# Designing a minibinder for a proline racemase family protein

The target is a proline racemase family protein from Amycolatopsis acididurans.

Target sequence: MRSRLQYSVIDAHSAGAPARVVVAGAPRVSGATMAEIRATYEREHDDVRKFLMYEPRGFSEMCGSILMPPCDSRADFGIVFIETGGWMTMCGAGTIGAATVVVETGMVAAVEPVTTVTFDTPAGLVVAEVEVANGAVQGVTIENVPSFLYQADLAVEVPGHGTVSVDIAYGGNFYAIAPVSAFGLSVIPEHTAQLAEAARRVRDAVNKAVTVEHPTEGPAGPIPLVILAEDEPESDGAYRN

Starting binder: SRLSFYPLFEDDNASLAEKVDIDPEKIEITIYYYYVDEDGEKTLMKSTITYDKETKEIDEEIEEL

This is the structural model for those sequences.
């Protein structure tokens, strides 16, 4: 057919924040893994994310995803996640939205009381358990991917704040953890704007200092998330149980 | 749960679907919508989205009605 860049989009509101699911019209991208496909989208098609997620068509709280055939035949669908901040390796709200869409549109035959949908994500396989009653989705539970500490005590120069000790961890996405005290802040509502600014500076500084790669899934892109944590008075700092 | 069906166009036009038909036996979603041009002229459009369980391909055919 003709041409035009038209996206067929289904927005789902079943789990709180709206989730946008692109079911057709996105560029076809080849890759051996969903991580490779995500990396190619980020490199070659970032305009797709900006078009779908920026105002007026999207907004900052919206999470998005692109459905496609999986790379792993054990999955029902391939999925790539998009947000205003970047191309995510995993998104819980995006997975819940996609699972709702594929069950309620009949792409997956609904089985009561629970329908299982497996997604091939850049973070690996994710299983969604979709609760169905009277032909309608009631809720979705997802099984987490394995989490781990990637690197501890990375010294990072953060503009305006000097050297900050940062840990890097994985739990579906890579994220950086920095002590909130390094910025003279506390985790309280009155500091929301300053916490957001500090987190952005940490993210930019960490991404300038390191490139991360998942040991089995491959390329992950820039670290998208930062946690500013309160110092624990007597914590032994054992992330790795 | 609540679903909203939107064709989104790169040229800044957007439309809420006028009608959506779902045929679970064919695994087929049919979306009827208006494309509205710069002069406000409406063209009724039909998007047919199909999913093949064996190949796992999602395909779309768009036609002007």
């Amino acid at each position: 057919m003709r041409s035009r860049l038209q996206y067929s989009v289904i927005d789902a509101h079943s789990a709180g924040a709206p989730a946008r699911v692109v079911v057709a019209g996105a560029p076809r991208v080849s890759g051996a893994t969903m991580a490779e496909i995500r990396a190619t989208y980020e490199r070659e098609h970032d305009d797709v994310r900006k078009f779908l997620m920026y105002e007026p068509r999207g907004f900052s709280e919206m999470c998005g995803s692109i459905l496609m055939p999986p790379c792993d035949s054990r999955a029902d669908f391939g999925i790539v996640f998009i947000e205003t901040g970047g191309w995510m390796t995993m998104c819980g709200a995006g997975t819940i939205g996609a699972a709702t869409v594929v069950v309620e549109t009949g792409m997956v035959a609904a089985v009561e009381p629970v329908t299982t949908v497996t997604f091939d994500t850049p973070a690996g396989l994710v299983v969604a358990e979709v609760e169905v009653a009277n032909g309608a989705v009631q809720g979705v539970t997802i099984e987490n991917v394995p989490s781990f500490l990637y690197q501890a005590d990375l010294a990072v120069e953060v503009p305006g704040h000097g050297t900050v000790s940062v840990d890097i961890a994985y739990g579906g996405n890579f994220y950086a953890i920095a002590p909130v005290s390094a910025f003279g802040l506390s985790v309280i509502p009155e500091h929301t704007a300053q916490l957001a600014e500090a987190a952005r500076r940490v993210r930019d500084a960490v991404n300038k200092a390191v490139t991360v790669e998942h040991p089995t899934e491959g390329p992950a892109g820039p670290i998208p998330l930062v946690i500013l944590a309160e110092d624990e008075p007597e914590s032994d700092g054992a992330y790795r149980n | 749960s609540r679903l909203s069906f939107y064709p989104l166009f790169e040229d800044d036009n957007a439309s809420l679907a006028e009608k959506v038909d779902i045929d679970p036996e064919k695994i087929e979603i049919t979306i009827y919508y208006y494309y509205v041009d710069e002069d406000g002229e409406k063209t009724l459009m039909k998007s047919t989205i199909t999913y093949d369980k064996e190949t796992k391909e999602i395909d779309e055919e768009i036609e002007e009605l």

All structures and outcomes here are computed predictions, and none has been tested by experiment.

## The binder's strands against the target's

Round 1 makes the mutation I58F in the binder's sixth strand, where Ile58 rests on target Leu67 and forms a backbone hydrogen bond to target Arg28. Is the variant predicted to bind more poorly than the starting design?

Yes, and the starting design remains the current lead. Phe58 reaches target Val23, Leu67, Phe77 and Met107, but the bond to Arg28 is gone. The rigid ring may fit this hydrophobic patch less comfortably than isoleucine, despite touching more of it.

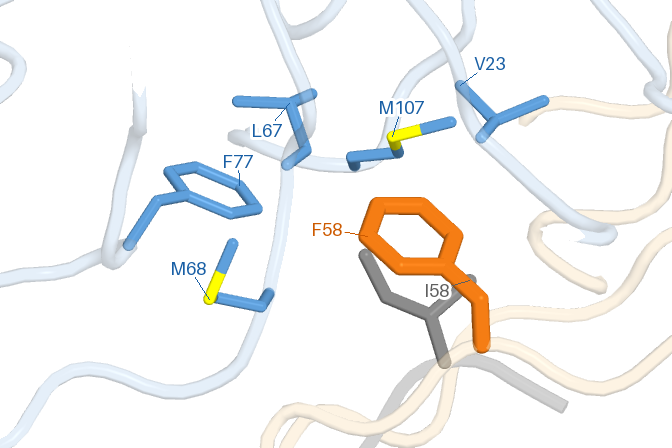
I58F near target Val23, Leu67, Phe77 and Met107, with the old side chain gray, the new one orange and target residues blue. The close-ups each come from a single predicted structure, whose polar contacts are dashed; some don't hold up in repeat predictions, and the text doesn't count them.

In the binder's first strand, Tyr6 pairs backbone to backbone with target Val9 and lies against target Asp11. Does Y6E hurt predicted binding?

Yes, badly, and it is dropped. The variant cannot be placed on the target with confidence, so there are no new contacts to read. A plausible cause is repulsion between the new glutamate and target Asp11.

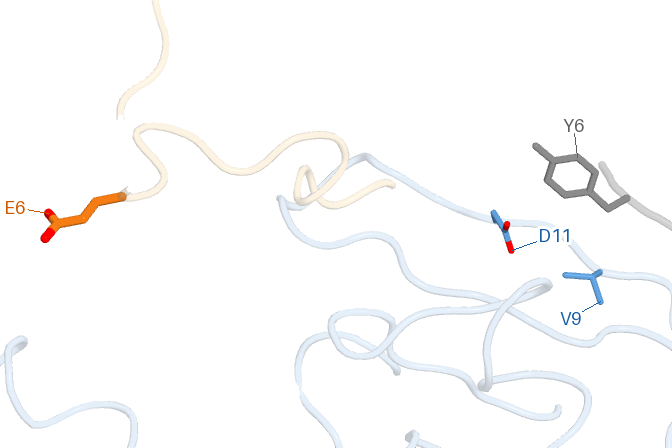
Y6E laid onto the earlier design's pose, beside target Val9 and Asp11.

Binder Ser47, in the fifth strand, only grazes target Ser8. With S47N, is predicted binding increased, decreased or unchanged?

It is essentially unchanged, so serine stays. The longer Asn47 forms a hydrogen bond to target Ser8, and binder Tyr6 and Tyr35 also gain contacts. The new polar bonds may do little more than replace bonds to water.

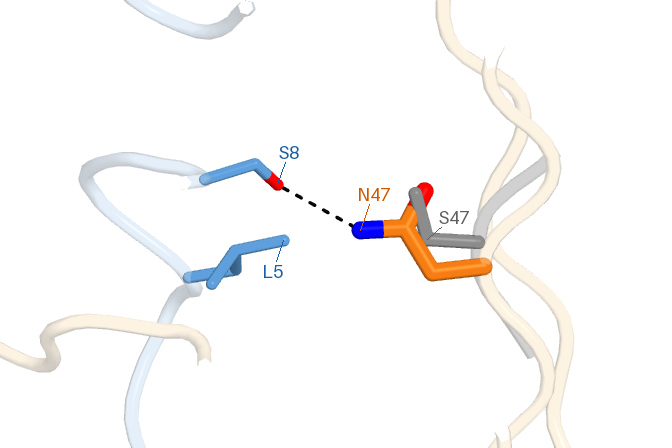
S47N with target Leu5 and Ser8.

Back in the first strand, binder Ser4 pairs with the backbone of target Asp11. Is it true that S4E weakens modelled binding?

No, the prediction is comparable, and the current lead stands. Glu4 keeps the pairing and sits near the like charge of Asp11, but it also leans on target His13 and hydrogen bonds to it. These effects may offset each other.

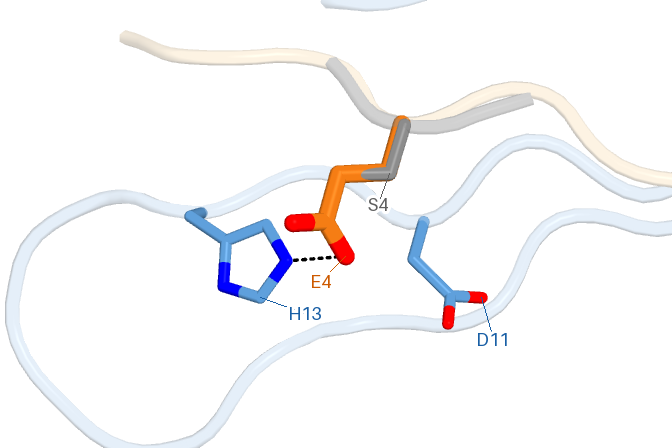
S4E with target Asp11 and His13.

## Around target Met107 and Arg28

Round 5 turns to binder Ile27, which sits in the fourth strand against target Met107. Does I27A hurt predicted binding?

No, it helps, and the variant becomes the current lead. Ala27 only brushes target Thr105, Gly106 and Met107, so its contacts do not explain the gain. Perhaps the smaller side chain relieves crowding and lets its neighbours settle.

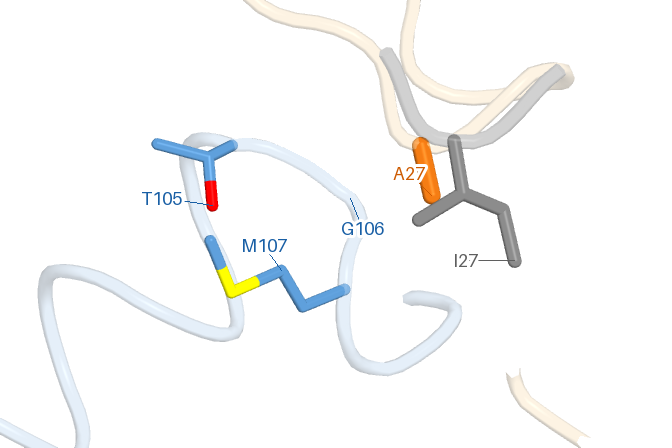
I27A with target Thr105, Gly106 and Met107.

The next round combines R2Q, F9L and Y51E. Binder Arg2 pairs with the backbone of target His13, and binder Phe9 touches target Arg4 and Gln6. Binder Tyr51, in the fifth strand, lies on target Phe77 and Met107 and hydrogen bonds to the backbone of target Asp76. Does predicted binding rise, fall or hold?

It falls steeply, with no reliable placement on the target, and all three mutations are discarded. Putting a charge where an aromatic ring covered a hydrophobic patch makes Y51E a natural suspect, but this round cannot separate the three.

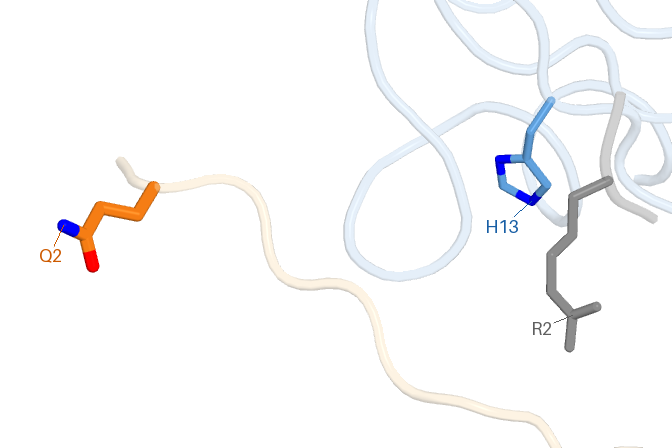
R2Q laid onto the earlier design's pose, beside target His13.

Binder Glu57, in the sixth strand, forms a salt bridge with target Arg28 and touches target Pro69. Would you expect E57D to bind more poorly than the current lead?

Predicted binding is in fact comparable, and glutamate stays. The shorter Asp57 loses the bridge and scarcely reaches Pro69. Elsewhere, binder Ser1 bonds to target Glu104, and binder Ala27 and Ile29 meet target Met107. Either these gains compensate, or the bridge may be worth little.

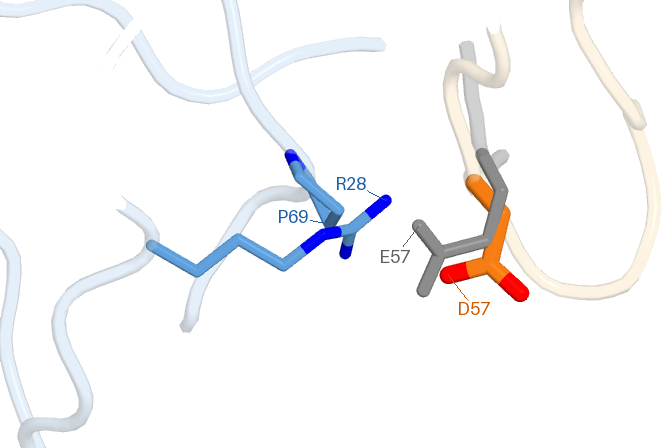
E57D with target Arg28 and Pro69.

## Along the binder's first strand

In the current lead, binder Ser4 hydrogen bonds to target His13 as well as pairing with target Asp11. Does S4T hurt computed binding?

No, it is essentially unchanged, and the mutation is set aside. Thr4 keeps both interactions, and binder Arg2 now leans on target His13. Threonine retains the hydroxyl, so it probably does much the same job as serine.

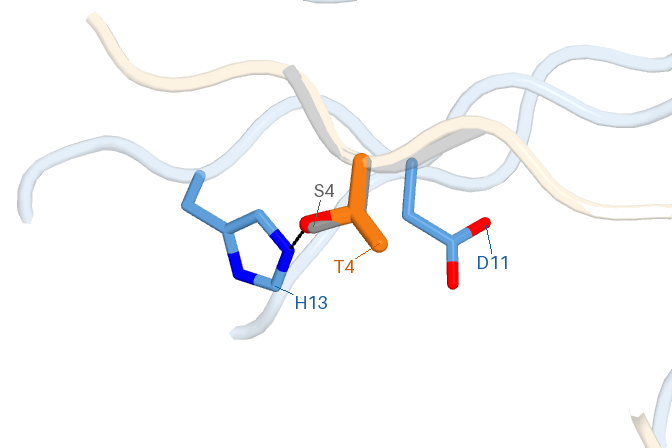
S4T with target Asp11 and His13.

S4F puts a large ring in place of the same serine, with its bonds to target Asp11 and His13. Is predicted binding stronger, weaker or the same?

It is about the same, and serine again stays. Phe4 keeps the backbone pairing and rests against His13 instead of bonding to it. With glutamate, threonine and phenylalanine all tolerated, this position seems to contribute mainly through its backbone.

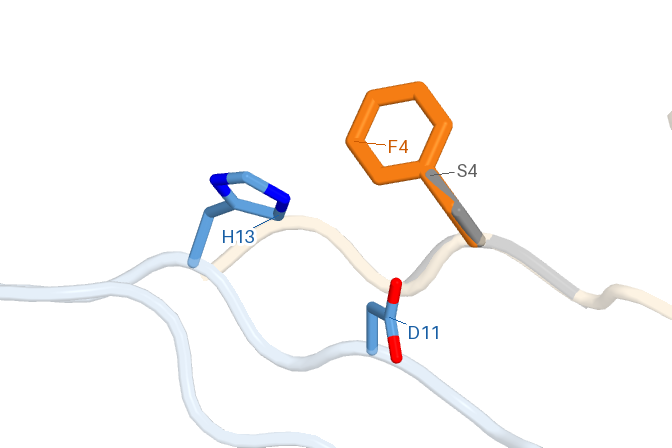
S4F with target Asp11 and His13.

Binder Leu8 pairs with the backbone of target Tyr7, and its side chain meets target Val9 and Phe51. Suppose a colleague expects L8Y to weaken binding. Does the prediction agree?

No, modelled binding is comparable, and the current lead holds. Tyr8 keeps those contacts, spreads onto target Tyr7, Arg20 and Arg57, and hydrogen bonds to Arg20. Meanwhile binder Tyr6 loses its packing against target Val9. There appears to be room for a ring, though the added contacts bring no clear benefit.

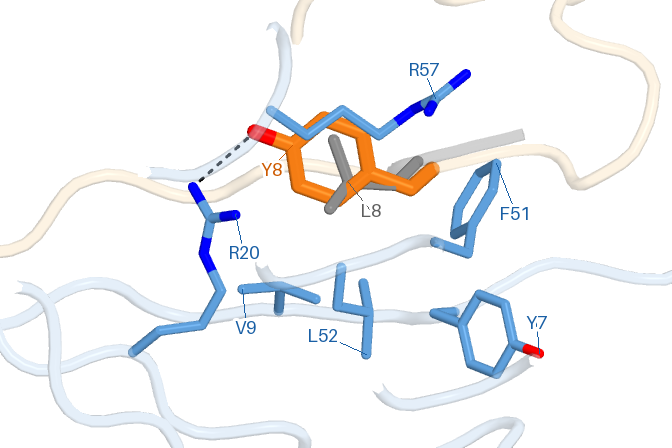
L8Y with target Tyr7, Val9, Arg20, Phe51 and Arg57.

Binder Pro7 touches target Gln6. How would you classify predicted binding after P7M: increased, decreased or unchanged?

It is greatly increased, and P7M joins I27A in the current lead. Met7 lies against target Ser8, while binder Ala27 and Ile29 close onto target Met107 and binder Ile62 reaches target Gln6. Proline lacks a backbone NH and restricts the shape of a strand. Replacing it between two residues that pair with the target probably lets the strand lie more regularly, although methionine's own packing may also help.

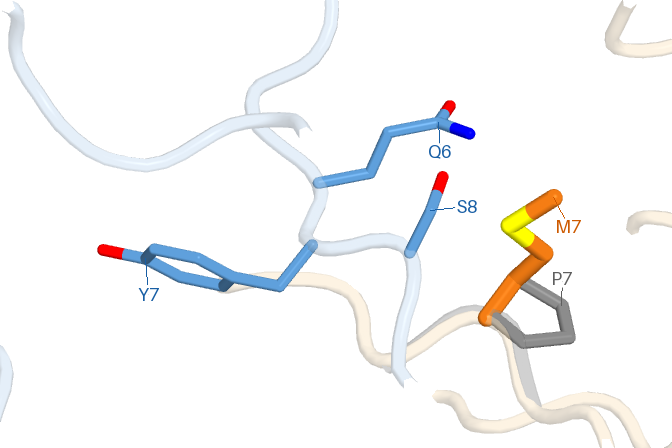
P7M with target Gln6, Tyr7 and Ser8.

Round 12 brings L3D, Y6M and Y51S together. Binder Leu3 rests on target Ile10 and Ala12, and binder Tyr6 pairs with target Val9 while covering it and Asp11. Binder Tyr51 still contacts target Asp76, Phe77 and Met107. Does this set hurt predicted binding?

Yes, severely, and none of it is kept. The binder shifts, losing its hydrogen bonds to target His13. Asp3 still touches target Ile10 and Ala12 but brings its negative charge near target Glu104. Met6 keeps only the backbone pairing, and Ser51 only the contact with target Met107. Both the misplaced charge and the lost aromatic packing could contribute.

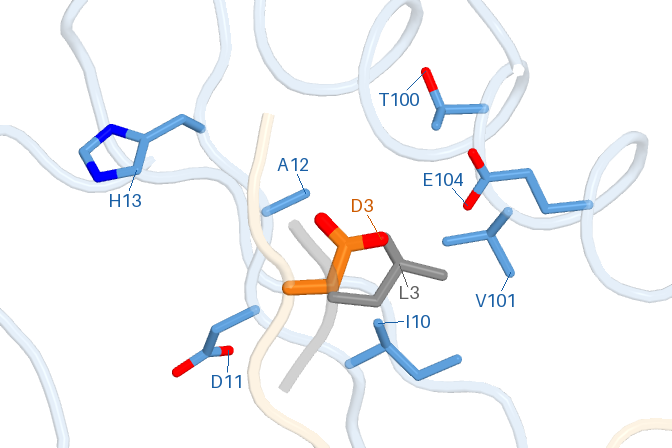
L3D with target Ile10, Ala12, Thr100, Val101 and Glu104.

Y6T alone replaces the binder ring that lies over target Val9 and Asp11. Is this variant predicted to bind more poorly than the current lead?

No, it is comparable, and the current lead is retained. Thr6 keeps just the backbone bond to Val9, so the ring appears dispensable. Threonine is uncharged and well suited to strands, which suggests that Y6E suffers from the glutamate it adds more than from the ring it removes.

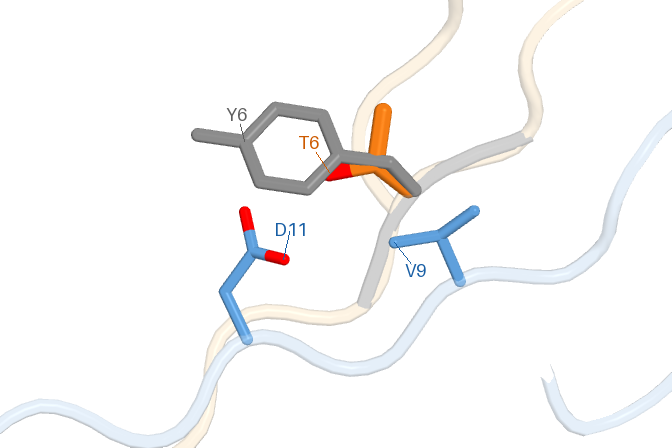
Y6T with target Val9 and Asp11.

## The first strand and the target's Met107 loop

Round 14 combines Y6T, L8F and K53R. Binder Tyr6 covers target Val9 and Asp11, binder Leu8 meets target Val9 and Phe51, and binder Lys53 sits in a loop with no lasting target contact. Does the combination hurt modelled binding?

No, it helps, and all three mutations enter the current lead. Thr6 and Phe8 preserve the strand pairing, and Phe8 adds target Arg20 and Arg57 to leucine's contacts. Arg53 hydrogen bonds to the backbone of target Gly106 and Met107 and rests on target Ala109. Nearby, binder Lys56 trades bonds to the backbone of target Ser73 and Ala75 for a salt bridge with target Asp76.

Aromatic rings sit well against arginines, and arginine can donate hydrogen bonds to neighbouring backbone carbonyls. Since Y6T alone is neutral, the gain probably involves L8F, K53R or both, but neither is isolated.

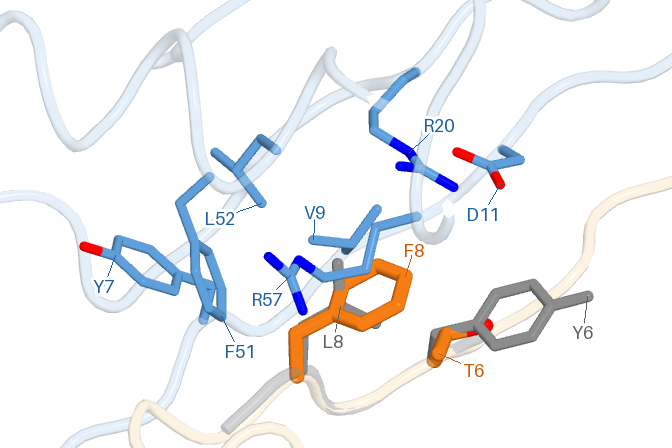
L8F and Y6T with target Tyr7, Val9, Asp11, Arg20, Phe51 and Arg57.

R2D reverses the charge of binder Arg2, whose backbone pairs with target His13. Does predicted binding go up, go down or stay level?

It stays about level, so arginine remains. Asp2 makes the same backbone bond, which suggests that the side chain matters little at this end of the strand.

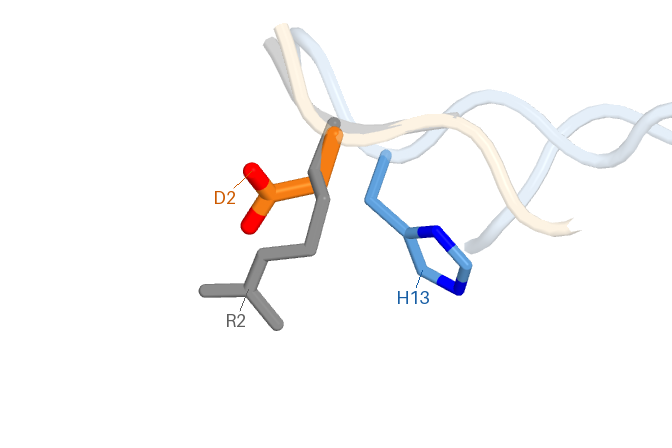
R2D with target His13.

Next come M7W, F8H and I29T together. Binder Met7 lies on target Ser8, and binder Phe8 on target Val9, Arg20, Phe51 and Arg57. Binder Ile29, in the fourth strand, touches target Thr105 and Met107. Is it true that this variant has weaker predicted binding than the current lead?

Yes, far weaker, and it is discarded. Trp7 adds a hydrogen bond to target Ser8, His8 exchanges target Arg20 for Leu52, and Thr29 only skims target Thr105. Binder Ile58 also loses target Met68 and Met107, and binder Lys56 gives up its salt bridge for its earlier hydrogen bonds. More polar residues at positions 8 and 29 may weaken hydrophobic packing, or tryptophan may crowd the strand; the effects cannot be separated.

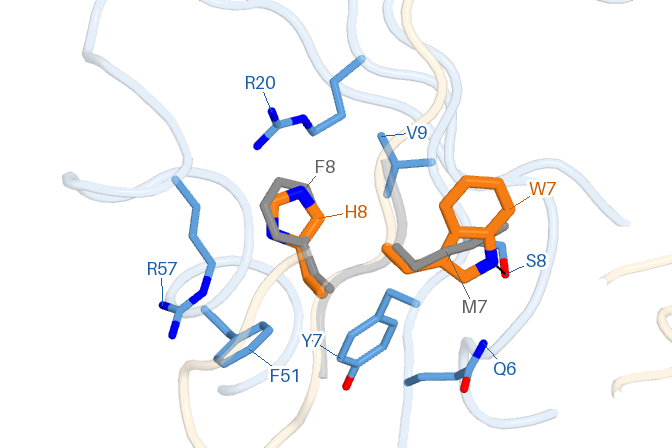
F8H and M7W with target Ser8, Val9, Arg20, Phe51 and Arg57.

Binder Phe9, at the end of the first strand, leans on target Gln6. Does F9H hurt predicted binding?

No, it is essentially unchanged, and phenylalanine stays. His9 makes the same contact, so the polar glutamine seems to accept either ring.

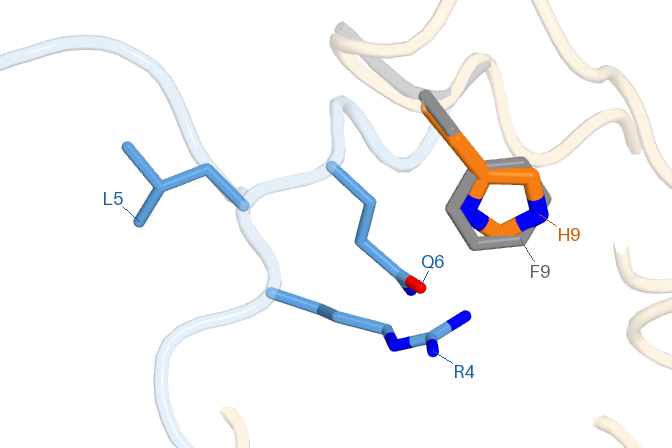
F9H with target Arg4, Leu5 and Gln6.

## The whole interface

The best design carries Y6T, P7M, L8F, I27A and K53R. It is predicted to bind far better than the starting binder, with a confidently modelled interface.

Final binder: SRLSFTMFFEDDNASLAEKVDIDPEKAEITIYYYYVDEDGEKTLMKSTITYDRETKEIDEEIEEL

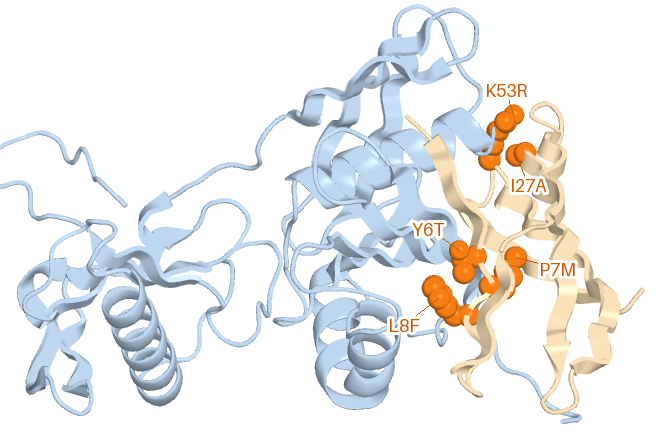
The final complex, with the target pale blue, the binder pale orange and the side chains that differ from the start as orange spheres.

The predictions favor a binder strand that pairs with the target's backbone, with binder positions 2, 4, 6, 8 and 10 bonding to target His13, Asp11, Val9, Tyr7 and Leu5. Within that strand, methionine is strongly preferred to proline at position 7. Position 6 accepts tyrosine or threonine, but glutamate is strongly disfavored. Position 8 suits leucine or an aromatic such as phenylalanine or tyrosine against target Val9 and Phe51. Positions 2, 4 and 9 tolerate every single mutation tried.

The favored design also covers the target's hydrophobic surface. Binder Leu3 and Phe5 lie on target Ile10, while binder Ile29, Tyr51 and Ile58 gather around target Met107, whose backbone takes a hydrogen bond from binder Arg53. Extra bulk is not automatically useful here, since alanine is preferred to isoleucine at position 27 and isoleucine to phenylalanine at position 58. Acidic or small polar residues at positions 3, 29 and 51 look best avoided, although that evidence comes only from combined mutations.